The addiction module toxin RelE from Betaproteobacteria presents a chemically mixed site. A strand offers backbone groups for hydrogen bonding, while neighbouring helices set hydrophobic side chains among acidic and polar ones. A binder, here a nanobody, has to fit this surface well enough to repay the cost of stripping away its water. All structures and outcomes here are computed, not measured.

Target sequence: MSTVFLSPAAFQDLVRLELFLYESKDPLAGELLDFILDALQVLTHQPGMGRPVEGGLRELIISRRRSFFLARYAWDDVLDRVMVARIRHQREAGYHDDEV

Starting nanobody: EVQLVESGGGLVQPGGSLTLSCAASGFTLSSYLVAWYRQAPGKKRELVAYISSSGATDYMKSVKGRFTISRDNAKNSVYLQMNSLRAEDTAVYYCAAINIDKLRKYWGQGTLVTVSS

Folding the sequences together gives this model.
């Protein structure tokens, strides 16, 4: 089993997304923190589930009906640790390398 | 046992002030980020403000300038000072303590704030 944790930047992403969902009246508004933390638990047993992306990172797709989130993470298989580096909503201005 | 307990809610007139407290027992709050949420009747729960373990703060636009979040690690507590209260601030206020290193969170049971003439 791997230990999974959020970087400070990933937590800031969750805060921004809570506001985004509230303002757009998304059904997940007010429940995003619980939903994302539960979804990330899969990485404790399946840290390789996310697709490989640039920089040796992986990306997990977290979806519920019409809402899609992307969690970019680093898996250290020597230390059995998963650091979630960033989280974004699919409808944000795409992927921006200057955001990491 | 582990608890988060909110207090300080009540009935207040528009333009008034209240201070909410979020006190932890059974664990040390200093390593936790603390967030205040609120839920008005018929609405989704919304984030209001948070304070990181290092003391960094942020606020929802509708409360910025009126609400101030602070922490006192010696008292194992976080506070929300609410000034210039409006009817739309009426809600049950919840604190949440979040340890991002362990993906652990605790919720309080809520305290009711009513802003009414």

Numbering runs sequentially along each chain and follows no antibody scheme. In the starting model, the binder's CDR3 loop meets the target's strand and helices, with further contacts from CDR1, CDR2 and the framework.

## Candidate 1

Q: What is the net effect on binding of swapping the binder's Ile100 to Asp and Leu103 to Pro?

A: A large predicted loss. Originally, Ile100 makes a backbone hydrogen bond with target Leu6 and rests against Leu6, Pro8 and Phe11, while Leu103 covers target Val4, Phe5 and Leu6. The candidate has no reliable bound structure. Burying a charge and constraining the backbone with proline could each be responsible.

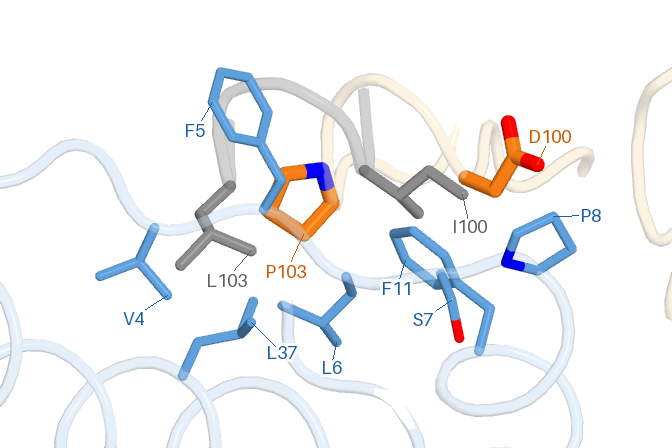
Ile100 to Asp and Leu103 to Pro, with old side chains gray, new ones orange, and target residues including Val4, Leu6 and Phe11 blue. The close-ups each come from a single predicted structure, whose polar contacts are dashed; some don't hold up in repeat predictions, and the text doesn't count them.

## Candidate 2

Q: Relative to the start, do Asp101 to Asn and Leu103 to Ile give a tighter or looser binder?

A: Far looser, by prediction. Asp101 only grazes target Val4 and Phe5, whereas Leu103 lies firmly against that strand. The new contacts are uncertain, but the swap at 103 disturbs more packing and is the likelier cause.

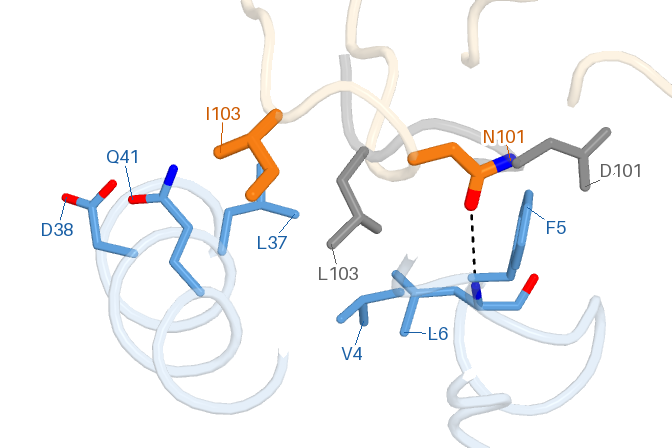
Asp101 to Asn and Leu103 to Ile near target Val4, Phe5, Leu6 and Leu37.

## Candidate 3

Q: With Ile100 to Trp and Asp101 to Leu, does the binder become less sticky?

A: Yes, it is predicted to be much less sticky, and it cannot be placed with confidence. Tryptophan may be too bulky for the space Ile100 fills among target Leu6, Pro8 and Phe11, though the second swap could contribute.

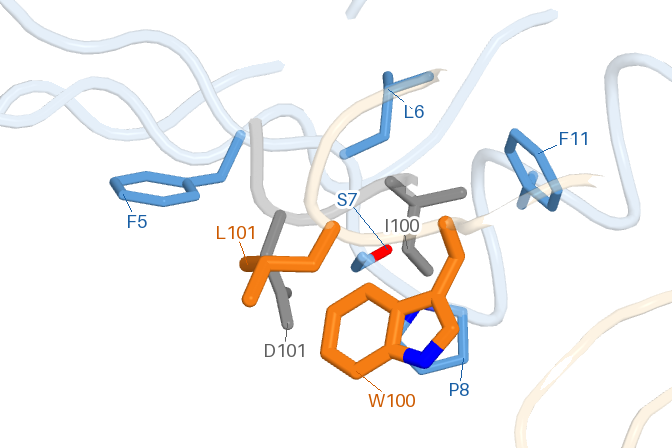
Ile100 to Trp and Asp101 to Leu beside target Phe5, Leu6, Pro8 and Phe11.

## Candidate 4

Q: Evaluate Leu103 to Val: better binder, worse binder, or equivalent?

A: A far worse binder, as modelled, with no dependable pose. Valine is still hydrophobic, but it is shorter and branches next to the backbone, so it probably cannot match leucine's reach across target Val4, Phe5 and Leu6.

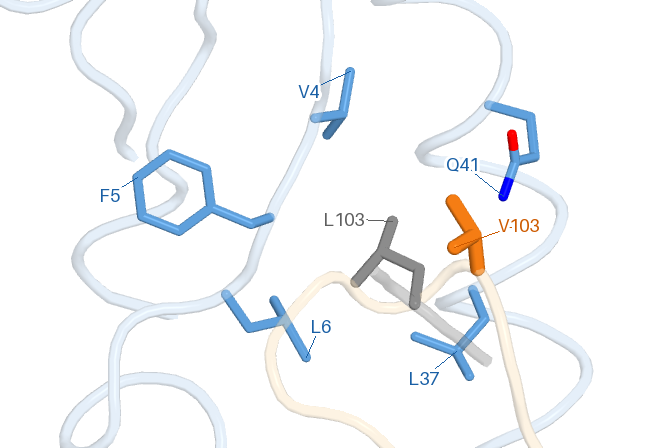
Leu103 to Val, laid onto the earlier design's pose, near target Val4, Phe5 and Leu6.

## Candidate 5

Q: Does the candidate with Ile98 to Val and Leu103 to Tyr hold the target more tightly?

A: Seemingly not; its predicted grip loosens greatly, leaving its placement unclear. The binder's Ile98 sits against target Phe11 and Leu33. Valine might leave a gap there, while tyrosine at 103 might crowd the target's strand.

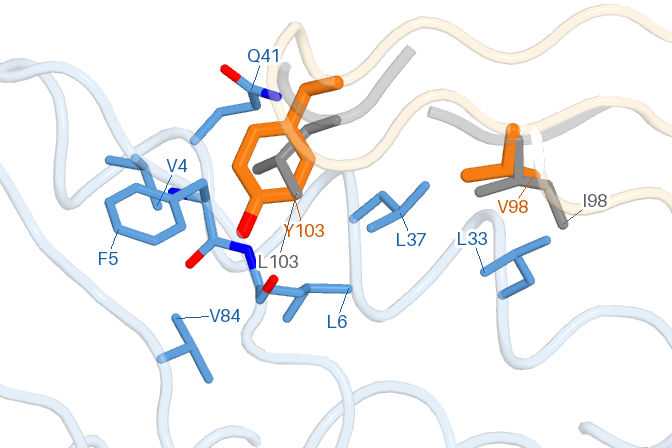
Ile98 to Val and Leu103 to Tyr, laid onto the earlier design's pose, near target Phe5, Leu33 and Leu37.

## Candidate 6

Q: What is the net effect of Leu103 to Ile alone?

A: A large loss in computed binding, again without a trustworthy pose. Isoleucine has the same atoms as leucine, differently branched, so the fit against the target's strand appears to depend on shape. This swap alone could account for candidate 2.

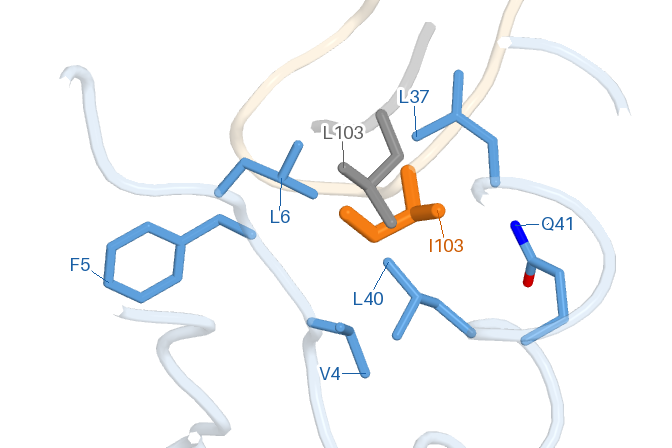
Leu103 to Ile among target Val4, Phe5, Leu6 and Leu37.

## Candidate 7

Q: Is the candidate with Tyr50 to Thr and Asp101 to Met tighter or looser than the start?

A: Neither; predicted affinity is about the same, and the swaps are not kept. In CDR2, Tyr50 hydrogen-bonds to target Gln12 and leans on Val15, whereas threonine merely brushes Val15. Met101 gains packing against target Phe5. A loss and a gain may cancel, or both may be small.

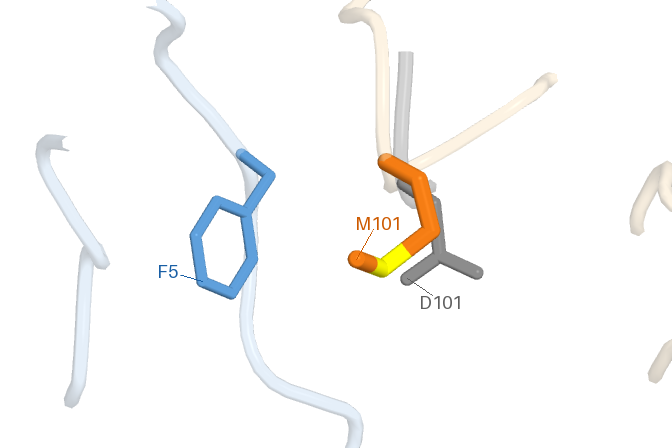
Asp101 to Met beside target Phe5.

## Candidate 8

Q: Do Ile98 to Leu and Lys105 to Phe make the binder less sticky?

A: Yes, far less in the prediction, which settles on no clear complex. Phenylalanine cannot make Lys105's salt bridge to target Asp34, and leucine reshapes the side chain facing target Phe11 and Leu33. Either could be at fault.

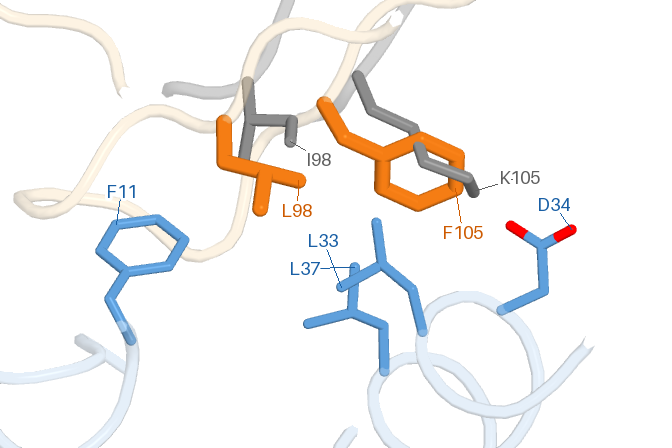
Ile98 to Leu and Lys105 to Phe near target Phe11, Leu33, Asp34 and Leu37.

## Candidate 9

Q: Evaluate Tyr50 to Thr with Ile98 to Leu: better, worse, or equivalent?

A: Far worse in predicted binding, with the new contacts unresolved. Since Thr50 is tolerated in candidate 7, suspicion falls on Leu98. Isoleucine's branching probably suits target Phe11 and Leu33 better.

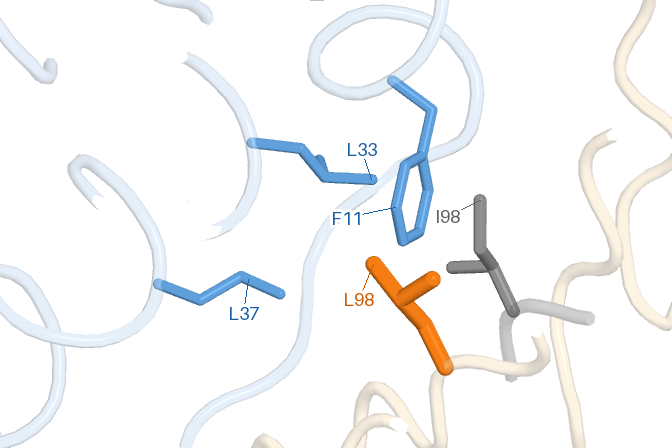
Ile98 to Leu near target Phe11, Leu33 and Leu37.

## Candidate 10

Q: With Asp101 to Asn and Lys102 to Thr, does the binder hold on more tightly?

A: Seemingly yes; predicted binding improves, making this the best design so far. Asn101 skims target Thr3 as well as Val4 and Phe5, and Thr102 lightly touches target Val4, where lysine has no steady contact. Neutral side chains may sit more easily beside this strand, but such faint contacts do not explain the gain, and neither swap is tested alone.

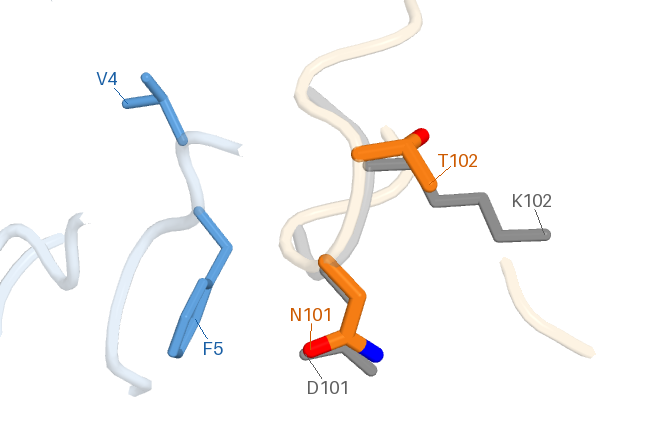
Asp101 to Asn and Lys102 to Thr beside target Val4 and Phe5.

## Candidate 11

Q: With Asn101 and Thr102 carried forward, what is the net effect of Ile98 to Pro?

A: A large predicted loss of binding, with no convincing pose. In the best design so far, Ile98 rests against target Leu33. Proline has less reach and lacks a backbone NH, so it may spoil both that packing and the shape of CDR3.

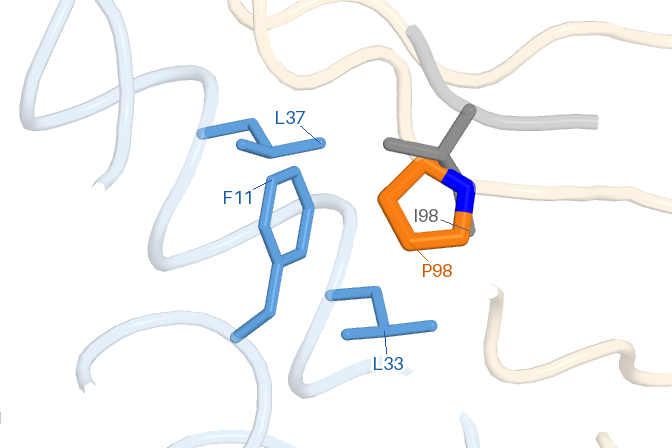
Ile98 to Pro near target Phe11, Leu33 and Leu37.

## Candidate 12

Q: Relative to the best design so far, is Lys105 to Ser tighter or looser?

A: Much looser, as computed, and its position on the target is uncertain. Lys105 lies along target Asp34 and Leu37 and forms salt bridges with Asp34 and Asp38. Serine gives up both the charge and the long hydrocarbon stem, and either loss might matter.

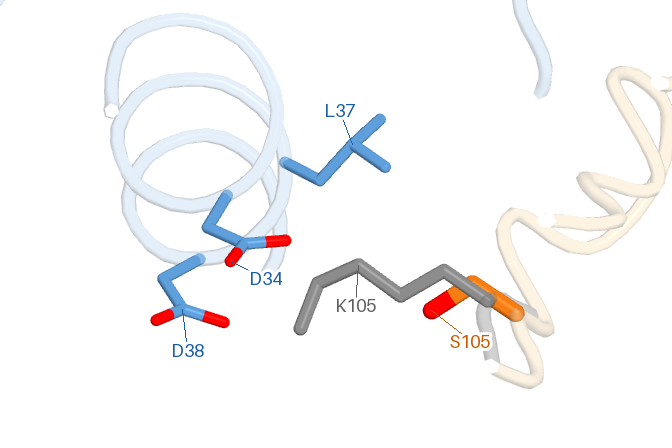
Lys105 to Ser near target Asp34, Leu37 and Asp38.

## Candidate 13

Q: Does swapping the binder's Leu33 to Arg and Tyr50 to Trp make it less sticky?

A: No, it is predicted to be stickier, and both swaps are kept. Arg33 in CDR1 retains leucine's contact with target Phe11. Trp50 still covers target Phe11 and Val15, trading the hydrogen bond to Gln12 for packing, which suits its broader ring. The framework also engages further: Tyr37 meets target Glu18, and Leu47 meets target Glu18 and Leu19. The pair may seat the binder better along this helix.

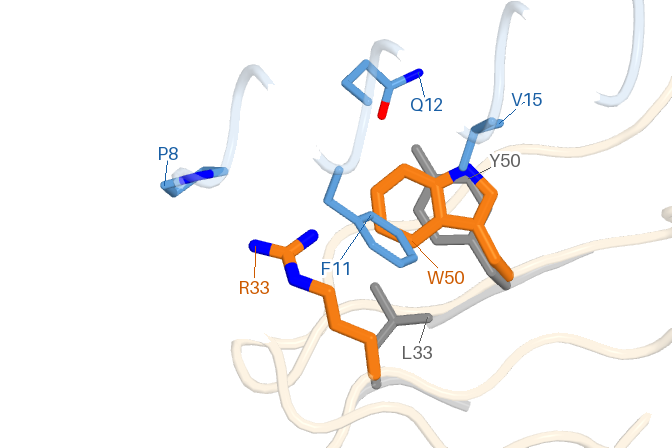
Leu33 to Arg and Tyr50 to Trp beside target Pro8, Phe11, Gln12 and Val15.

## Candidate 14

Q: Evaluate Asn101 to Ile with Leu103 to Val: better, worse, or equivalent?

A: Far worse in modelled binding. Position 101 remains at the fringe. Val103 keeps target Phe5 and picks up Leu37 but loses Val4 and Leu6, supporting the idea that valine cannot span the strand.

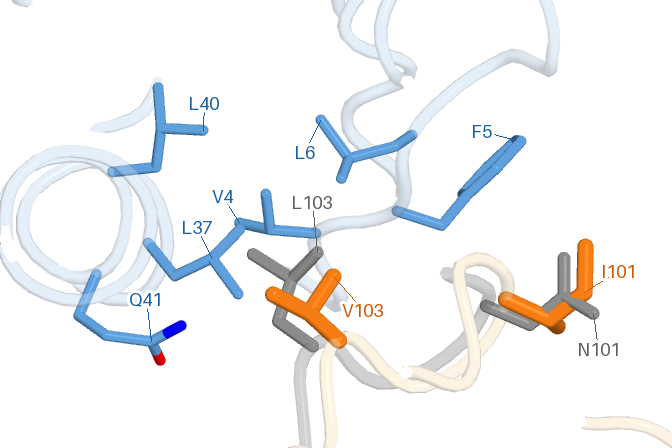
Asn101 to Ile and Leu103 to Val near target Val4, Phe5, Leu6 and Leu37.

## Candidate 15

Q: Do Ile100 to Leu and Leu103 to Val tighten the binder's hold?

A: Seemingly not; its predicted grip loosens. Leu100 preserves isoleucine's backbone hydrogen bond and packing partners. Val103, however, touches target Val4 and Leu37 while losing Phe5 and Leu6, and framework packing against target Glu18 and Leu19 disappears. Valine is again the likelier cause.

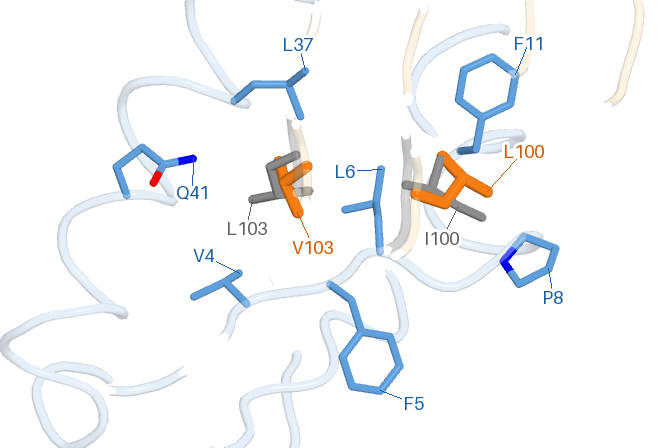
Ile100 to Leu and Leu103 to Val near target Val4, Leu6, Phe11 and Leu37.

## Candidate 16

Q: What is the net effect of Ile100 to Leu with Asn101 to Ile?

A: Essentially none on predicted binding, so neither is kept. Leu100 retains the backbone bond and its contacts with target Leu6 and Phe11, though not Pro8, while Ile101 stays peripheral. Elsewhere, packing grows at target Leu37 and thins at Glu18, Leu19 and Leu33. This tolerance points to Val103 as the main problem in candidates 14 and 15.

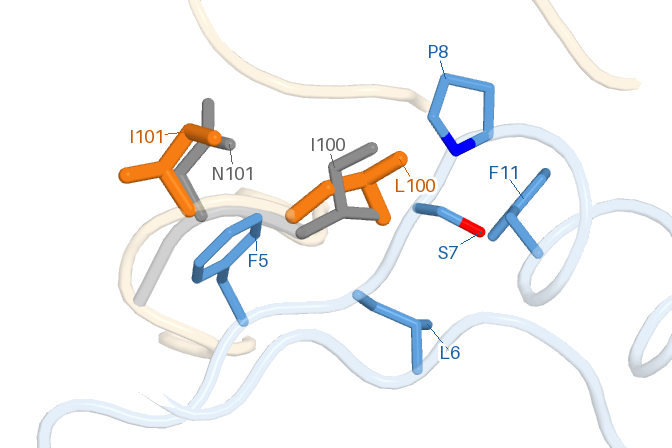
Ile100 to Leu and Asn101 to Ile beside target Phe5, Leu6, Pro8 and Phe11.

## Candidate 17

Q: Do Arg33 to Glu and Trp50 to Tyr give a tighter or looser binder?

A: Looser, by prediction. Both positions keep their packing partners. Farther away, the binder gains contacts with target Tyr22 and Glu23 but loses a backbone hydrogen bond to Gly30 and packing against Ala29 and Asp34. The reversed charge or the smaller ring may shift how it sits.

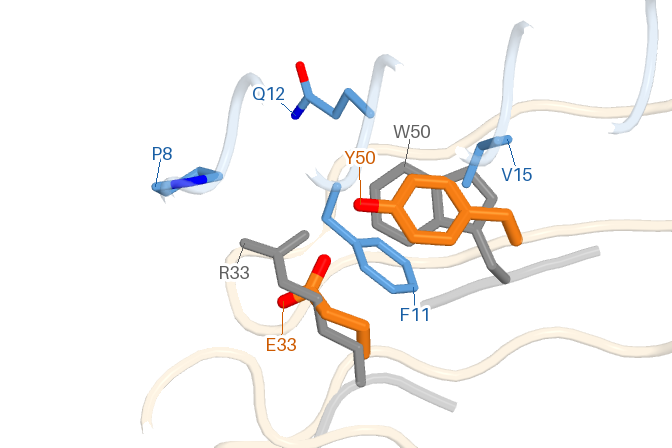
Arg33 to Glu and Trp50 to Tyr beside target Phe11, Gln12 and Val15.

## Candidate 18

Q: With Arg33 to Leu alone, does the binder become less sticky?

A: Yes, less sticky in the model. Either side chain reaches target Phe11, but with leucine the framework's packing against target Glu18 and Leu19 is lost. Arginine therefore contributes when Trp50 is present, although its direct contact does not reveal why.

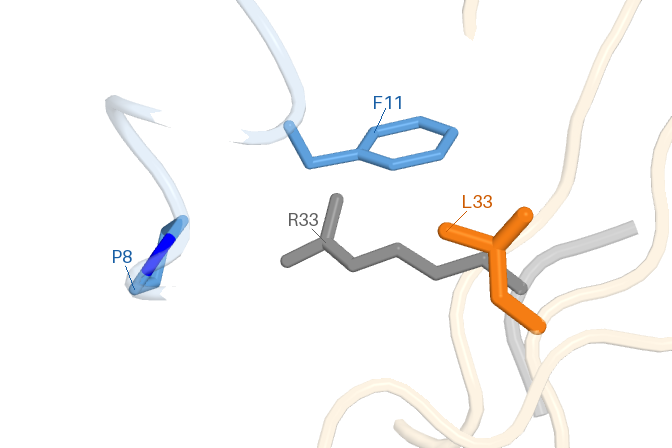
Arg33 to Leu near target Pro8 and Phe11.

## Candidate 19

Q: Does the Lys105 to Leu candidate hold the target more tightly?

A: Seemingly yes; computed binding improves, and the swap is kept. Leucine gives up the salt bridges to target Asp34 and Asp38, still lies against Asp34 and Leu37, and adds target Leu33. The binder's Tyr37 also reaches that leucine, while Ile98 shifts from it to target Leu37. Taken with the serine result, this suggests that nonpolar bulk matters more here than charge, perhaps because water competes with exposed salt bridges.

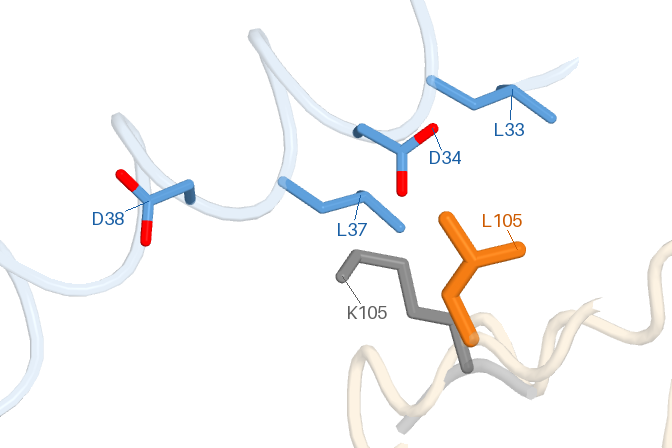
Lys105 to Leu near target Leu33, Asp34, Leu37 and Asp38.

## What this target wants

Candidate 19 is the best design overall, predicted to bind far better than the start. It carries Leu33 to Arg, Tyr50 to Trp, Asp101 to Asn, Lys102 to Thr and Lys105 to Leu.

Final nanobody: EVQLVESGGGLVQPGGSLTLSCAASGFTLSSYRVAWYRQAPGKKRELVAWISSSGATDYMKSVKGRFTISRDNAKNSVYLQMNSLRAEDTAVYYCAAININTLRLYWGQGTLVTVSS

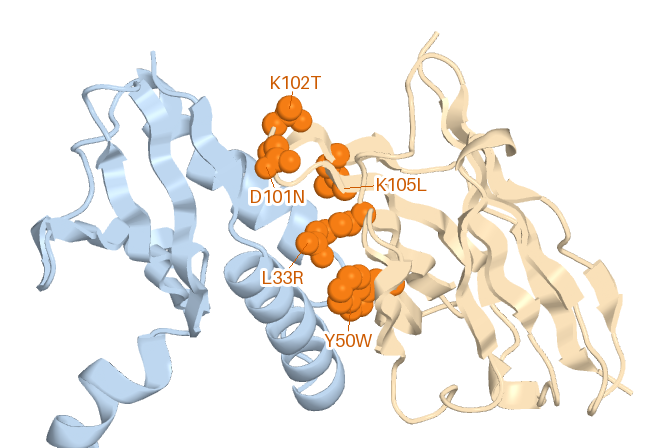
The final complex, with the target pale blue, the binder pale orange and side chains that differ from the start as orange spheres.

The predictions favor a precisely shaped hydrophobic face on CDR3. Leu103 spans target Val4 to Leu6, and Ile98 fits against target Phe11 and Leu37. Isoleucine or leucine at 100 covers target Phe11 while its backbone pairs with Leu6, and leucine at 105 suits the helix bearing target Leu33 and Leu37. At the edge, the neutral pair Asn101 and Thr102 is favored, though 101 appears permissive.

Outside CDR3, the predictions favor Arg33 with the broad aromatic Trp50 around target Phe11. The framework contributes too: Tyr37 and Leu47 meet target Glu18, Lys44 hydrogen-bonds to the backbone of target Pro27, and Arg45 and Trp107 give target Asp34 polar partners.

The predictions disfavor valine or isoleucine at binder position 103, proline at 98, serine at 105 and a return to leucine at 33. Paired swaps also warn, less directly, against leucine at 98 and a charged or very bulky residue at 100. Above all, they caution against treating hydrophobic side chains as interchangeable on this surface.